# A nanobody against a TetR family regulator

Our starting design was a nanobody that sat against a mostly helical surface of its target, a probable TetR family transcriptional regulator from Actinomycetes. Every structure and binding effect here was computed, not measured.

Target: MTREPKQDRSRVTRGHLLEVTIDCLAESGWGATTVSLVAQRAGVSRGATQHHFPTREDLITAALEVMFDARMEQARREATDLPTGEGRTEAVVSRLVDYYTGTLFKAALQVWTAAAADPELRARIVPLEERFGRVAHRTAVEHFGFDDADPVAHRLVQATLDLARGLGLADVLTDDSKRRAEIVRQWAAQLDAALPRSGELAEPRSGELVEPRSGELVEPRSGESVEPRSGESVEPRSLDVAVLD

Starting nanobody: QVQLVESGGGSVQAGGSLRLSCAASGSTSSIKMMGWFRQAPGKEREGVAALFTLSGITYYADSVKGRFTVSLDNAKNTVYLQMNSLKPEDTALYYCAAAKRSSPDPLSTETFDYWGQGTQVTVSA

Predicted starting complex, target first:
């Protein structure tokens, strides 16, 4: 065999350049990531690189868009492995956090911060950020199985994505995977408590009962009608200014 | 640093299907590419399929396009090769491979640093 045709090599080269771009952004930052550096690290001539991507901005936006789309397609394929009952919420939160602790997010962070100070770059990046946000939210809603028309569910999915981004930011400087896993587990429990899936309780796994009936321990507010009333002051919480490690 | 263990090989009649698995262990977070190669007796090892682990973008040799599908399960650090419509010429020892860098030559043996021991696939007429 087996020389590949020129068109096949061009397609492979384009994909390779995009992968290298993401790595350069994540490892070396925005300022160092030039067409010349990407070409050098990819082992591709500058001319061939410019044939595919005439400008730095073309290269970077193509890399972010292609990698995001491929990642979302992979997430759809992986959805069939999600638990159908207990553990589903935690699995979805964990997968979201994995996305934001990966190389694609680190690269995107470099571009987002650069765009904040560069109006021309910002004009290119804002539409991508808006699309990425919409797709990520819709995907999360689908994978959780929450009703997005419920405003509580909608805001909690938004909060979950913000949490995942924050955990990703925390991962940039140090590997805190153990602490991160504990936070994921706790947050998933809070989501389940806040968004019970009563419609799904009718399909427990064979031989397994869902959580205890709500009329017992699971009514933490049942012994107390603590609906905020007009004129009732909320007890100031001793603000847990917990030190995060 | 990276260990690769293949499984799923065996014998099948032409037209049949097999699914190969390759479990990666060790320093797997640094793997940028994974792929499948094969070597028939008396022939050189040739690339079959590969993917970039970040994007999931895949590449295939012409001889297997449309019949084989490579995929990755990141949670299990496992790459798969689904082989459908098998032909006797697909008979070979199949190797899993991994690289800590991406490459413009994803089906070249020189791209990959880590290799499994191989699993035999035999397709009878």
């Amino acid at each position: 065999m087996t020389r590949e045709p020129k068109q096949d090599r061009s397609r492979v080269t384009r994909g390779h350049l995009l992968e290298v771009t993401i790595d350069c952004l994540a490892e070396s930052g925005w300022g160092a990531t030039t067409v010349s550096l990407v070409a050098q690290r990819a082992g591709v001539s500058r001319g061939a690189t410019q044939h595919h991507f005439p400008t730095r901005e073309d290269l970077i936006t193509a890399a972010l868009e292609v990698m995001f789309d491929a990642r979302m397609e992979q997430a759809r394929r992986e959805a069939t492995d999600l638990p159908t009952g207990e553990g589903r919420t935690e699995a979805v939160v964990s997968r979201l956090v994995d996305y934001y602790t990966g190389t694609l997010f680190k690269a995107a962070l470099q571009v987002w911060t650069a765009a904040a100070a560069d109006p021309e770059l910002r004009a290119r990046i804002v539409p991508l950020e808006e699309r990425f946000g919409r797709v990520a939210h819709r995907t999360a809603v689908e994978h959780f199985g929450f009703d997005d028309a419920d405003p509580v569910a909608h805001r909690l999915v938004q909060a979950t994505l913000d949490l995942a981004r924050g955990l990703g930011l925390a991962d940039v400087l140090t590997d805190d995977s153990k602490r991160r896993a504990e936070i994921v587990r706790q947050w998933a429990a809070q989501l389940d408590a806040a968004l019970p899936r009563s419609g799904e309780l009718a399909e427990p796994r064979s031989g397994e009962l869902v959580e205890p009936r709500s009329g017992e321990l699971v009514e933490p507010r049942s012994g107390e009608s603590v609906e905020p009333r007009s004129g009732e002051s909320v007890e100031p919480r001793s603000l847990d200014v917990a030190v995060l490690d | 640093q990276v260990q690769l263990v293949e499984s799923g090989g065996g014998s099948v009649q032409a037209g049949g299907s097999l699914r190969l698995s390759c479990a990666a262990s060790g320093s797997t977070s640094s793997i940028k590419m994974m792929g499948w190669f094969r070597q028939a007796p008396g022939k050189e090892r040739e690339g079959v399929a590969a993917l970039f682990t970040l994007s999931g973008i895949t590449y295939y040799a012409d001889s297997v396009k449309g019949r084989f599908t490579v995929s990755l399960d990141n949670a299990k650090n496992t790459v798969y090769l689904q082989m459908n419509s098998l032909k006797p010429e697909d008979t070979a020892l199949y190797y899993c491979a991994a690289a800590k860098r991406s490459s413009p030559d994803p089906l070249s043996t020189e791209t990959f640093d880590y290799w499994g021991q191989g699993t035999q696939v035999t397709v009878s007429a």

Numbering ran sequentially along each chain, with no antibody scheme. From CDR1, K32 formed a salt bridge with target D23. In CDR2, F52 lay against target G15, H16 and E19, L54 met I22 and T103, S55 hydrogen-bonded to E19, and Y59 covered V12. In CDR3, S102, S103 and P104 gathered around target H16, while P106 rested on V12.

Each round made replacements in the best nanobody so far, which we will call the reference.

## 1. I57Q and P104R

Within the nanobody, I57Q and P104R together increased predicted affinity. Position 57 in CDR2 stayed peripheral, brushing target V66 and now G15. R104 kept proline's contact with target H16, reached V44 and hydrogen-bonded to the G43 backbone, while binder S102 settled against E19. Arginine's reach into that target loop was a plausible source of the gain, though neither replacement was tested alone. Both were carried forward.

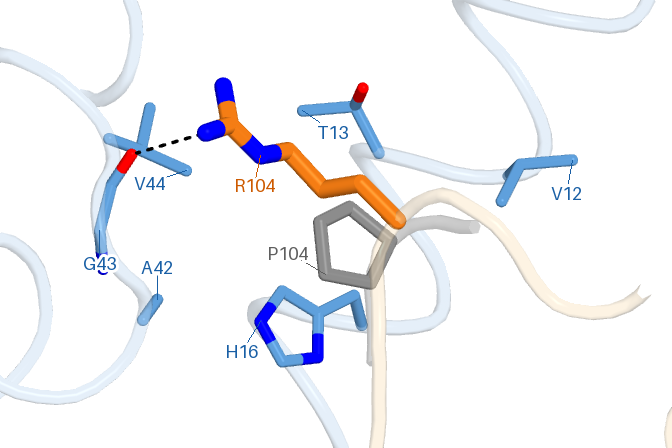
P104R beside target H16, G43 and V44, with the old side chain gray, the new one orange and target residues blue. Only one of the repeated predictions is pictured each time, with dashes for its possible hydrogen bonds; the text counts only contacts that most of the models share.

## 2. L54K and R104N

Following L54K and R104N, the complex showed severely impaired predicted binding. L54 had nestled against target I22 and M67, and R104 had reached the G43 loop. The variant could not be placed reliably, so we could not apportion the loss. The reference stood.

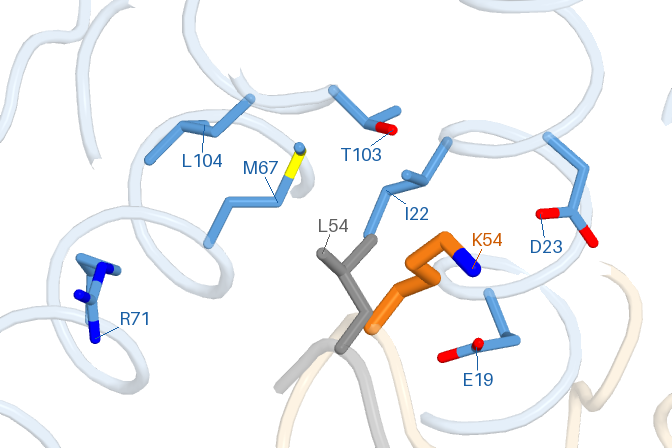
L54K with target E19, I22, D23 and M67.

## 3. K32F and P106E

The variant with K32F and P106E was a weaker predicted binder. It adopted a different pose, in which F32 lay against target E19, I22 and M67 instead of pairing with D23. E106 found no lasting partner, whereas proline had covered V12. The new aromatic contacts apparently did not repay those losses, and we kept the reference.

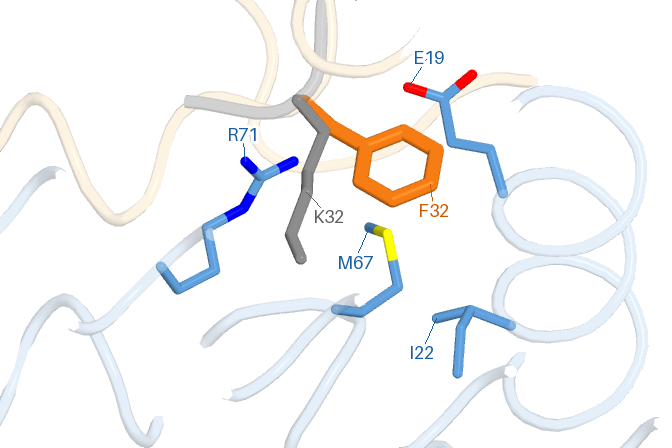
K32F near target E19, I22 and M67, with the old binder laid onto the new pose.

## 4. Y59E and S103G

Against the reference, Y59E with S103G was predicted to lose heavily, and no dependable pose emerged. The Y59 ring had covered target R11 and V12, a surface glutamate would probably cover poorly. S103 had bonded to H16 through its backbone, which glycine might have loosened. Neither replacement was kept.

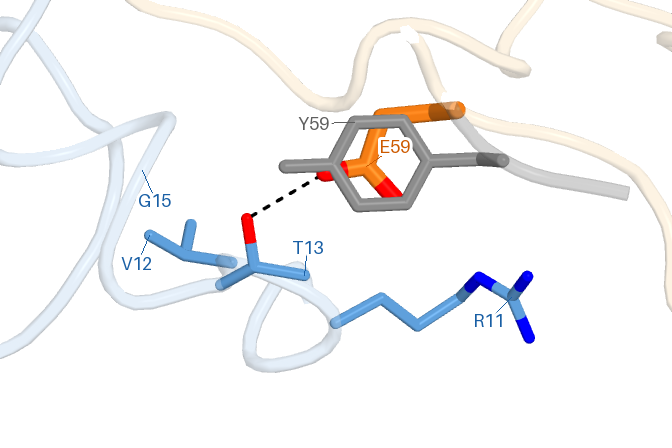
Y59E with target R11 and V12.

## 5. K32R and S102G

After K32R and S102G, predicted binding fell sharply, with no trustworthy placement. Arginine preserved the charge that had paired K32 with target D23, but glycine removed the S102 hydroxyl beside H16 and E19. Losing its hydrogen bond to H16 was one possible cause, though the pair left that unresolved. We set both aside.

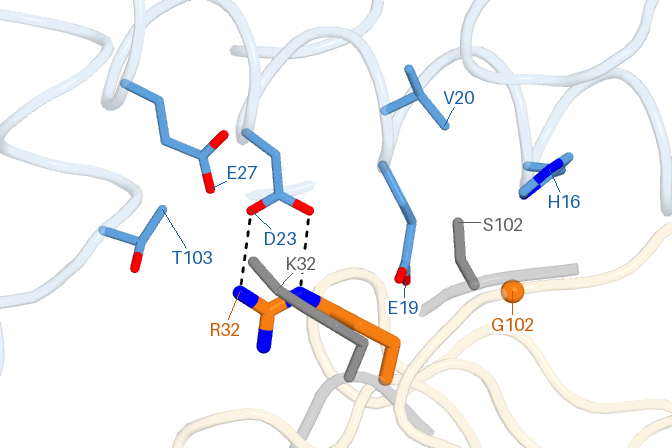
K32R and S102G with target H16, E19 and D23.

## 6. S102Y

On its own, S102Y greatly decreased predicted affinity and left the pose uncertain. Serine had fitted against target E19 while hydrogen-bonding to H16. Tyrosine also has a hydroxyl, but carries it beyond a bulky ring, so this site probably needed a compact side chain. Serine stayed.

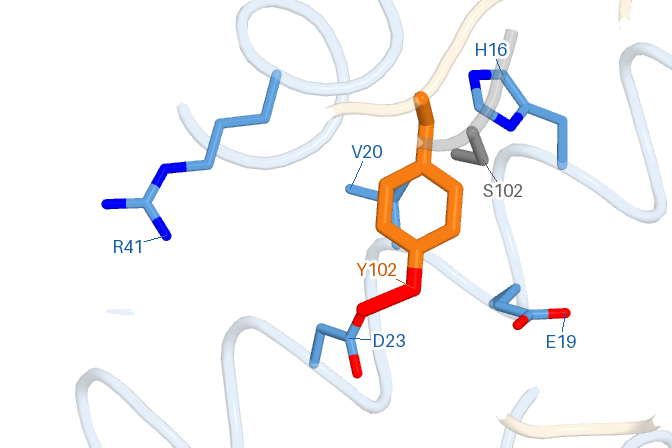
S102Y with target H16, E19 and V20.

## 7. R104N and D105G

Following R104N and D105G, modelled binding was impaired. N104 still touched target H16 but fell short of G43 and V44, and binder S102 lost its contact with E19. Position 105 merely traded a glancing contact with V12 for one with E4. Binder D62 was no longer near the like-charged target D8, yet any relief was insufficient. This fitted a role for arginine's length, without isolating it, and the reference remained.

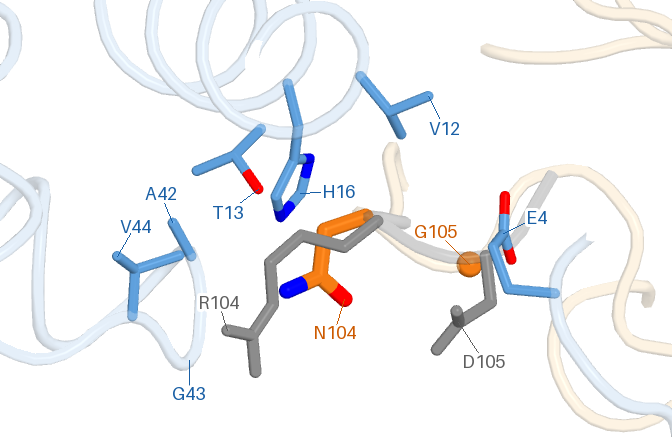
R104N and D105G with target E4, H16, G43 and V44.

## 8. F52K

F52K made a far weaker predicted binder, with no convincing pose. Phenylalanine had spread across target G15, H16 and E19. Although lysine might have paired with E19, a flexible charged chain was presumably a poor substitute for a flat ring lying on the helix. We retained F52.

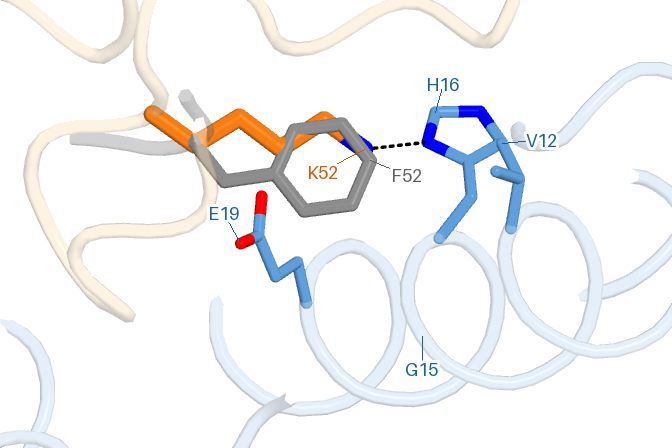
F52K with target G15, H16 and E19.

## 9. T58S and P106D

T58S with P106D lost to the reference by a wide computed margin and could not be positioned reliably. T58 in CDR2 had bonded to target R11 through its backbone, which serine could in principle also do. Aspartate, like glutamate earlier, replaced the nonpolar proline over V12 with a charge. That made P106D a suspect, without proving it responsible. Both were dropped.

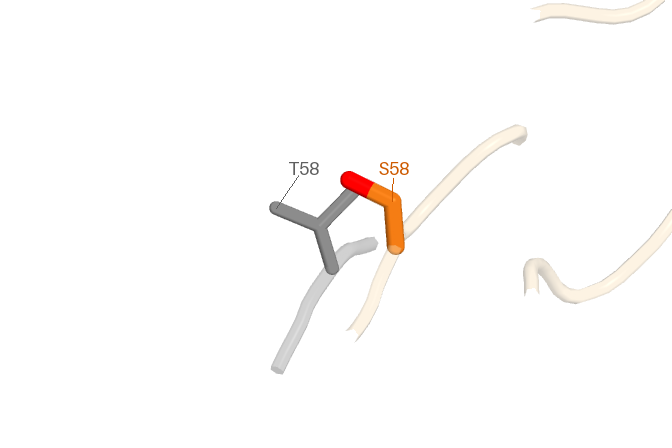
T58S, with no target residue close enough to be drawn.

## 10. S102Y and R104D

With S102Y and R104D, predicted binding was greatly reduced, and the pose was again unresolved. Short, acidic aspartate seemed ill suited to replace arginine's reach to target V44 and the G43 backbone. However, S102Y alone had already been as disruptive, so we learned little about R104D. The reference was unchanged.

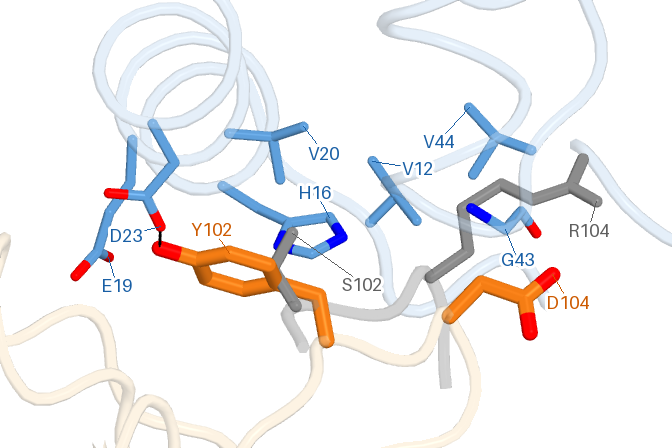
S102Y and R104D with target H16, E19, G43 and V44.

## 11. S102T and S103H

Together, S102T and S103H markedly decreased computed affinity, leaving no credible pose. Both serines had bonded to target H16, S103 through its backbone. Threonine kept a hydroxyl but added a branch, and histidine added a ring, so either might have crowded this part of CDR3. We kept the serines.

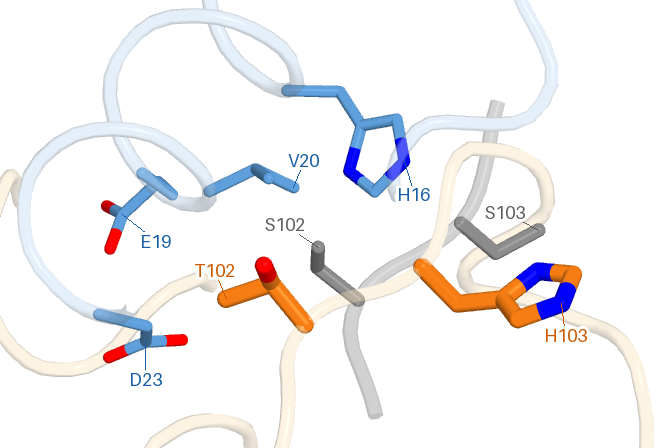
S102T and S103H with target H16, E19 and D23.

## 12. L54R

Following L54R, the complex showed greatly improved predicted binding. Leucine had offered only nonpolar contact with target I22 and M67. Arginine gave up M67 but kept I22, lay along E19, hydrogen-bonded to its backbone and formed salt bridges with E19 and D23. Framework A75 also gained contact with target E78, including a backbone hydrogen bond.

Arginine's long chain and broad charged tip seemed well matched to a hydrophobic patch edged by acids. Lysine had carried the same charge in round 2, but came with R104N, so the two were not cleanly compared. L54R joined the reference.

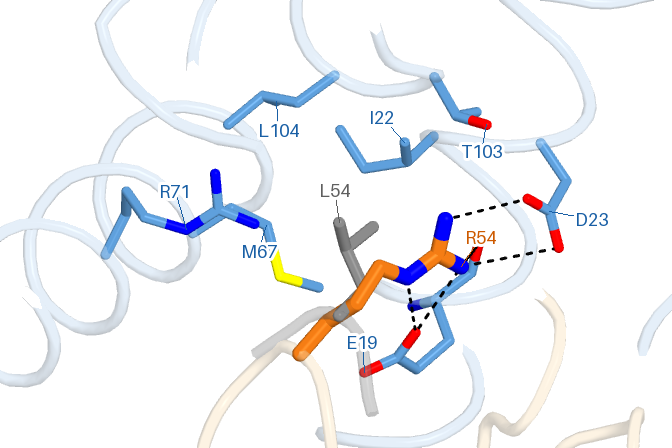
L54R with target E19, I22, D23 and M67.

## 13. S103V

S103V produced a much weaker predicted binder. In the new reference, S103 only grazed target V12 and H16. Valine made a backbone hydrogen bond to H16, but the pose shifted. Binder K32 gained a salt bridge to E27, R54 a hydrogen bond to T103, and S102 a contact with R41. Meanwhile F52 left G15, and the bonds from R54 to the E19 backbone and from T58 to R11 disappeared. The branched side chain apparently cost CDR2 its seating, and we discarded it.

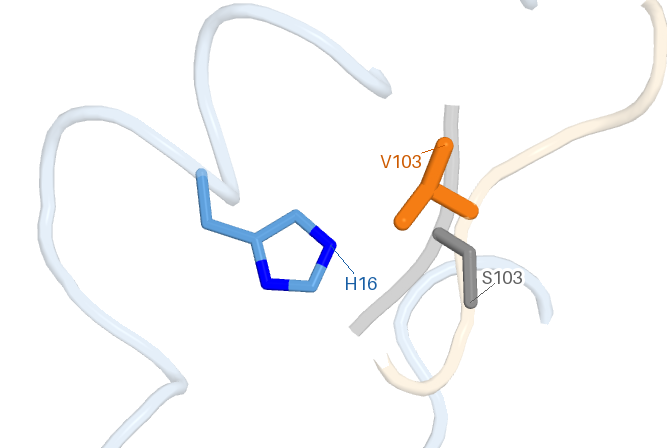
S103V beside target H16, with the old binder laid onto the new pose.

## 14. S55H

Against the reference, S55H was expected to lose badly. Serine had simply touched target M67. Histidine kept that contact, added G15, E19 and V66, and hydrogen-bonded to the G15 backbone. But the pose moved, bringing binder R54 against M67. The ring may have displaced a better arrangement, a reminder that extra contacts need not help. S55 stayed.

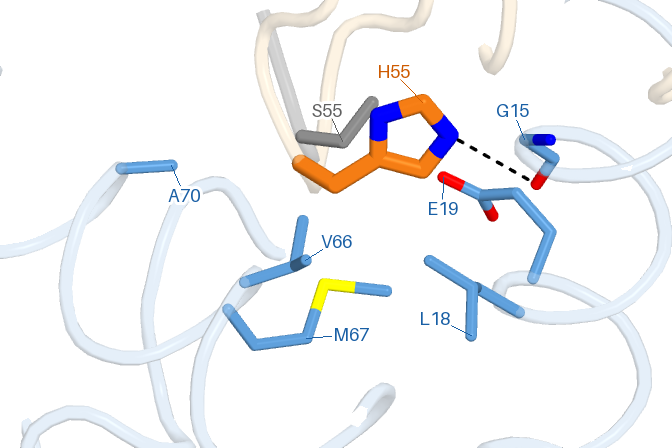
S55H with target G15, E19, V66 and M67.

## 15. Q57G

After Q57G, predicted binding dropped steeply. Glutamine had only skimmed target R11 and G15, and glycine made no consistent contact. So small a difference did not explain the loss, though glycine may have made CDR2 too flexible. We retained Q57.

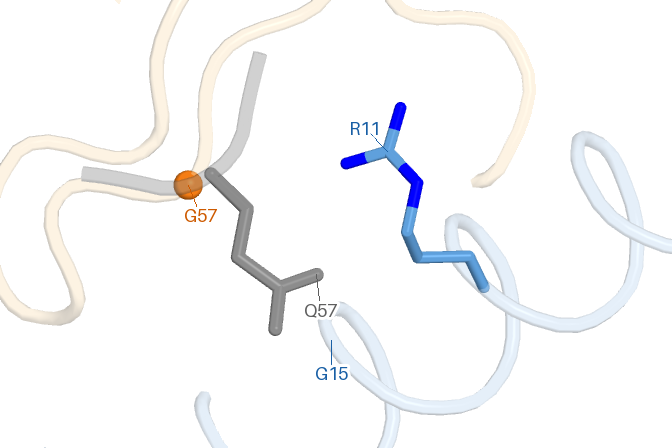
Q57G with target R11 and G15.

## 16. F52L and S55G

F52L and S55G together strongly decreased predicted affinity, and no reliable pose remained. Leucine was hydrophobic but lacked the flat face that had covered target G15, H16 and E19, while glycine removed the side chain beside M67. Either could have mattered, and neither was kept.

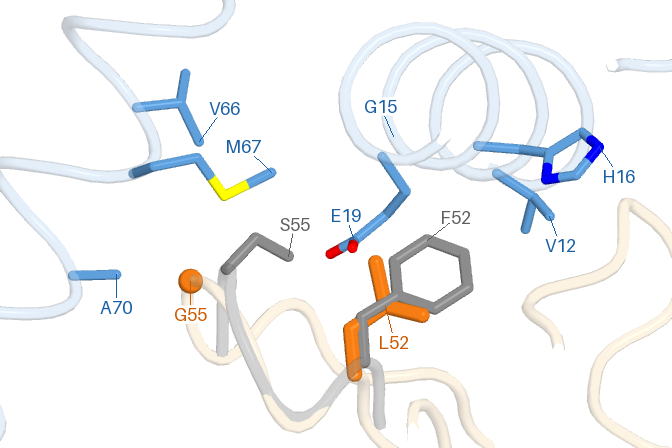
F52L and S55G near target G15, H16, E19 and M67, with the variant laid onto the earlier design's pose.

## What this target wanted

The best design came from round 12 and carried L54R, I57Q and P104R. Its predicted binding far exceeded that of the start, and its interface was modelled with confidence.

Final nanobody: QVQLVESGGGSVQAGGSLRLSCAASGSTSSIKMMGWFRQAPGKEREGVAALFTRSGQTYYADSVKGRFTVSLDNAKNTVYLQMNSLKPEDTALYYCAAAKRSSRDPLSTETFDYWGQGTQVTVSA

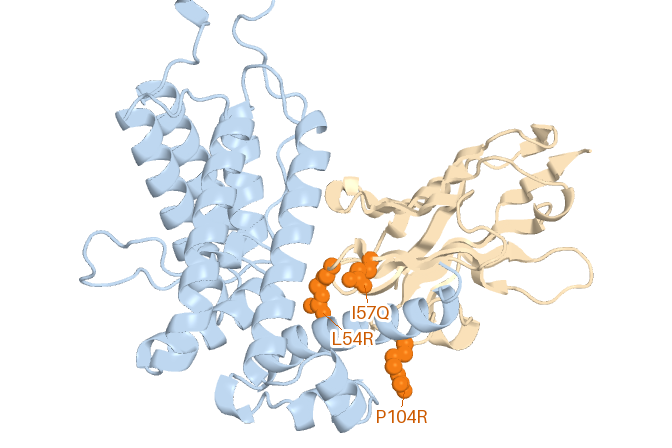
The final complex, with the target pale blue, the binder pale orange and the side chains that differ from the start as orange spheres.

The predictions favored a binder that gripped the target helix from R11 to D23. The clearest gain came from arginine at binder position 54, facing target E19 and D23 alongside K32. They also favored the F52 ring across G15, H16 and E19, and a compact hydrogen-bonding serine at 102. With less direct evidence, they supported a long arginine at 104 reaching G43 and V44, and Y59 and P106 covering V12. The T58 backbone held R11, while framework K65, N74 and A75 met target D8, Q74 and E78 at the edges.

The predictions disfavored bulkier side chains at binder positions 55, 102 and 103, lysine at 52 and glycine at 57. Acids at 59, 104 and 106 also fared poorly, though only ever in paired replacements. Overall, they favored long basic side chains beside the target's acids, and small ones where the loops already fitted closely.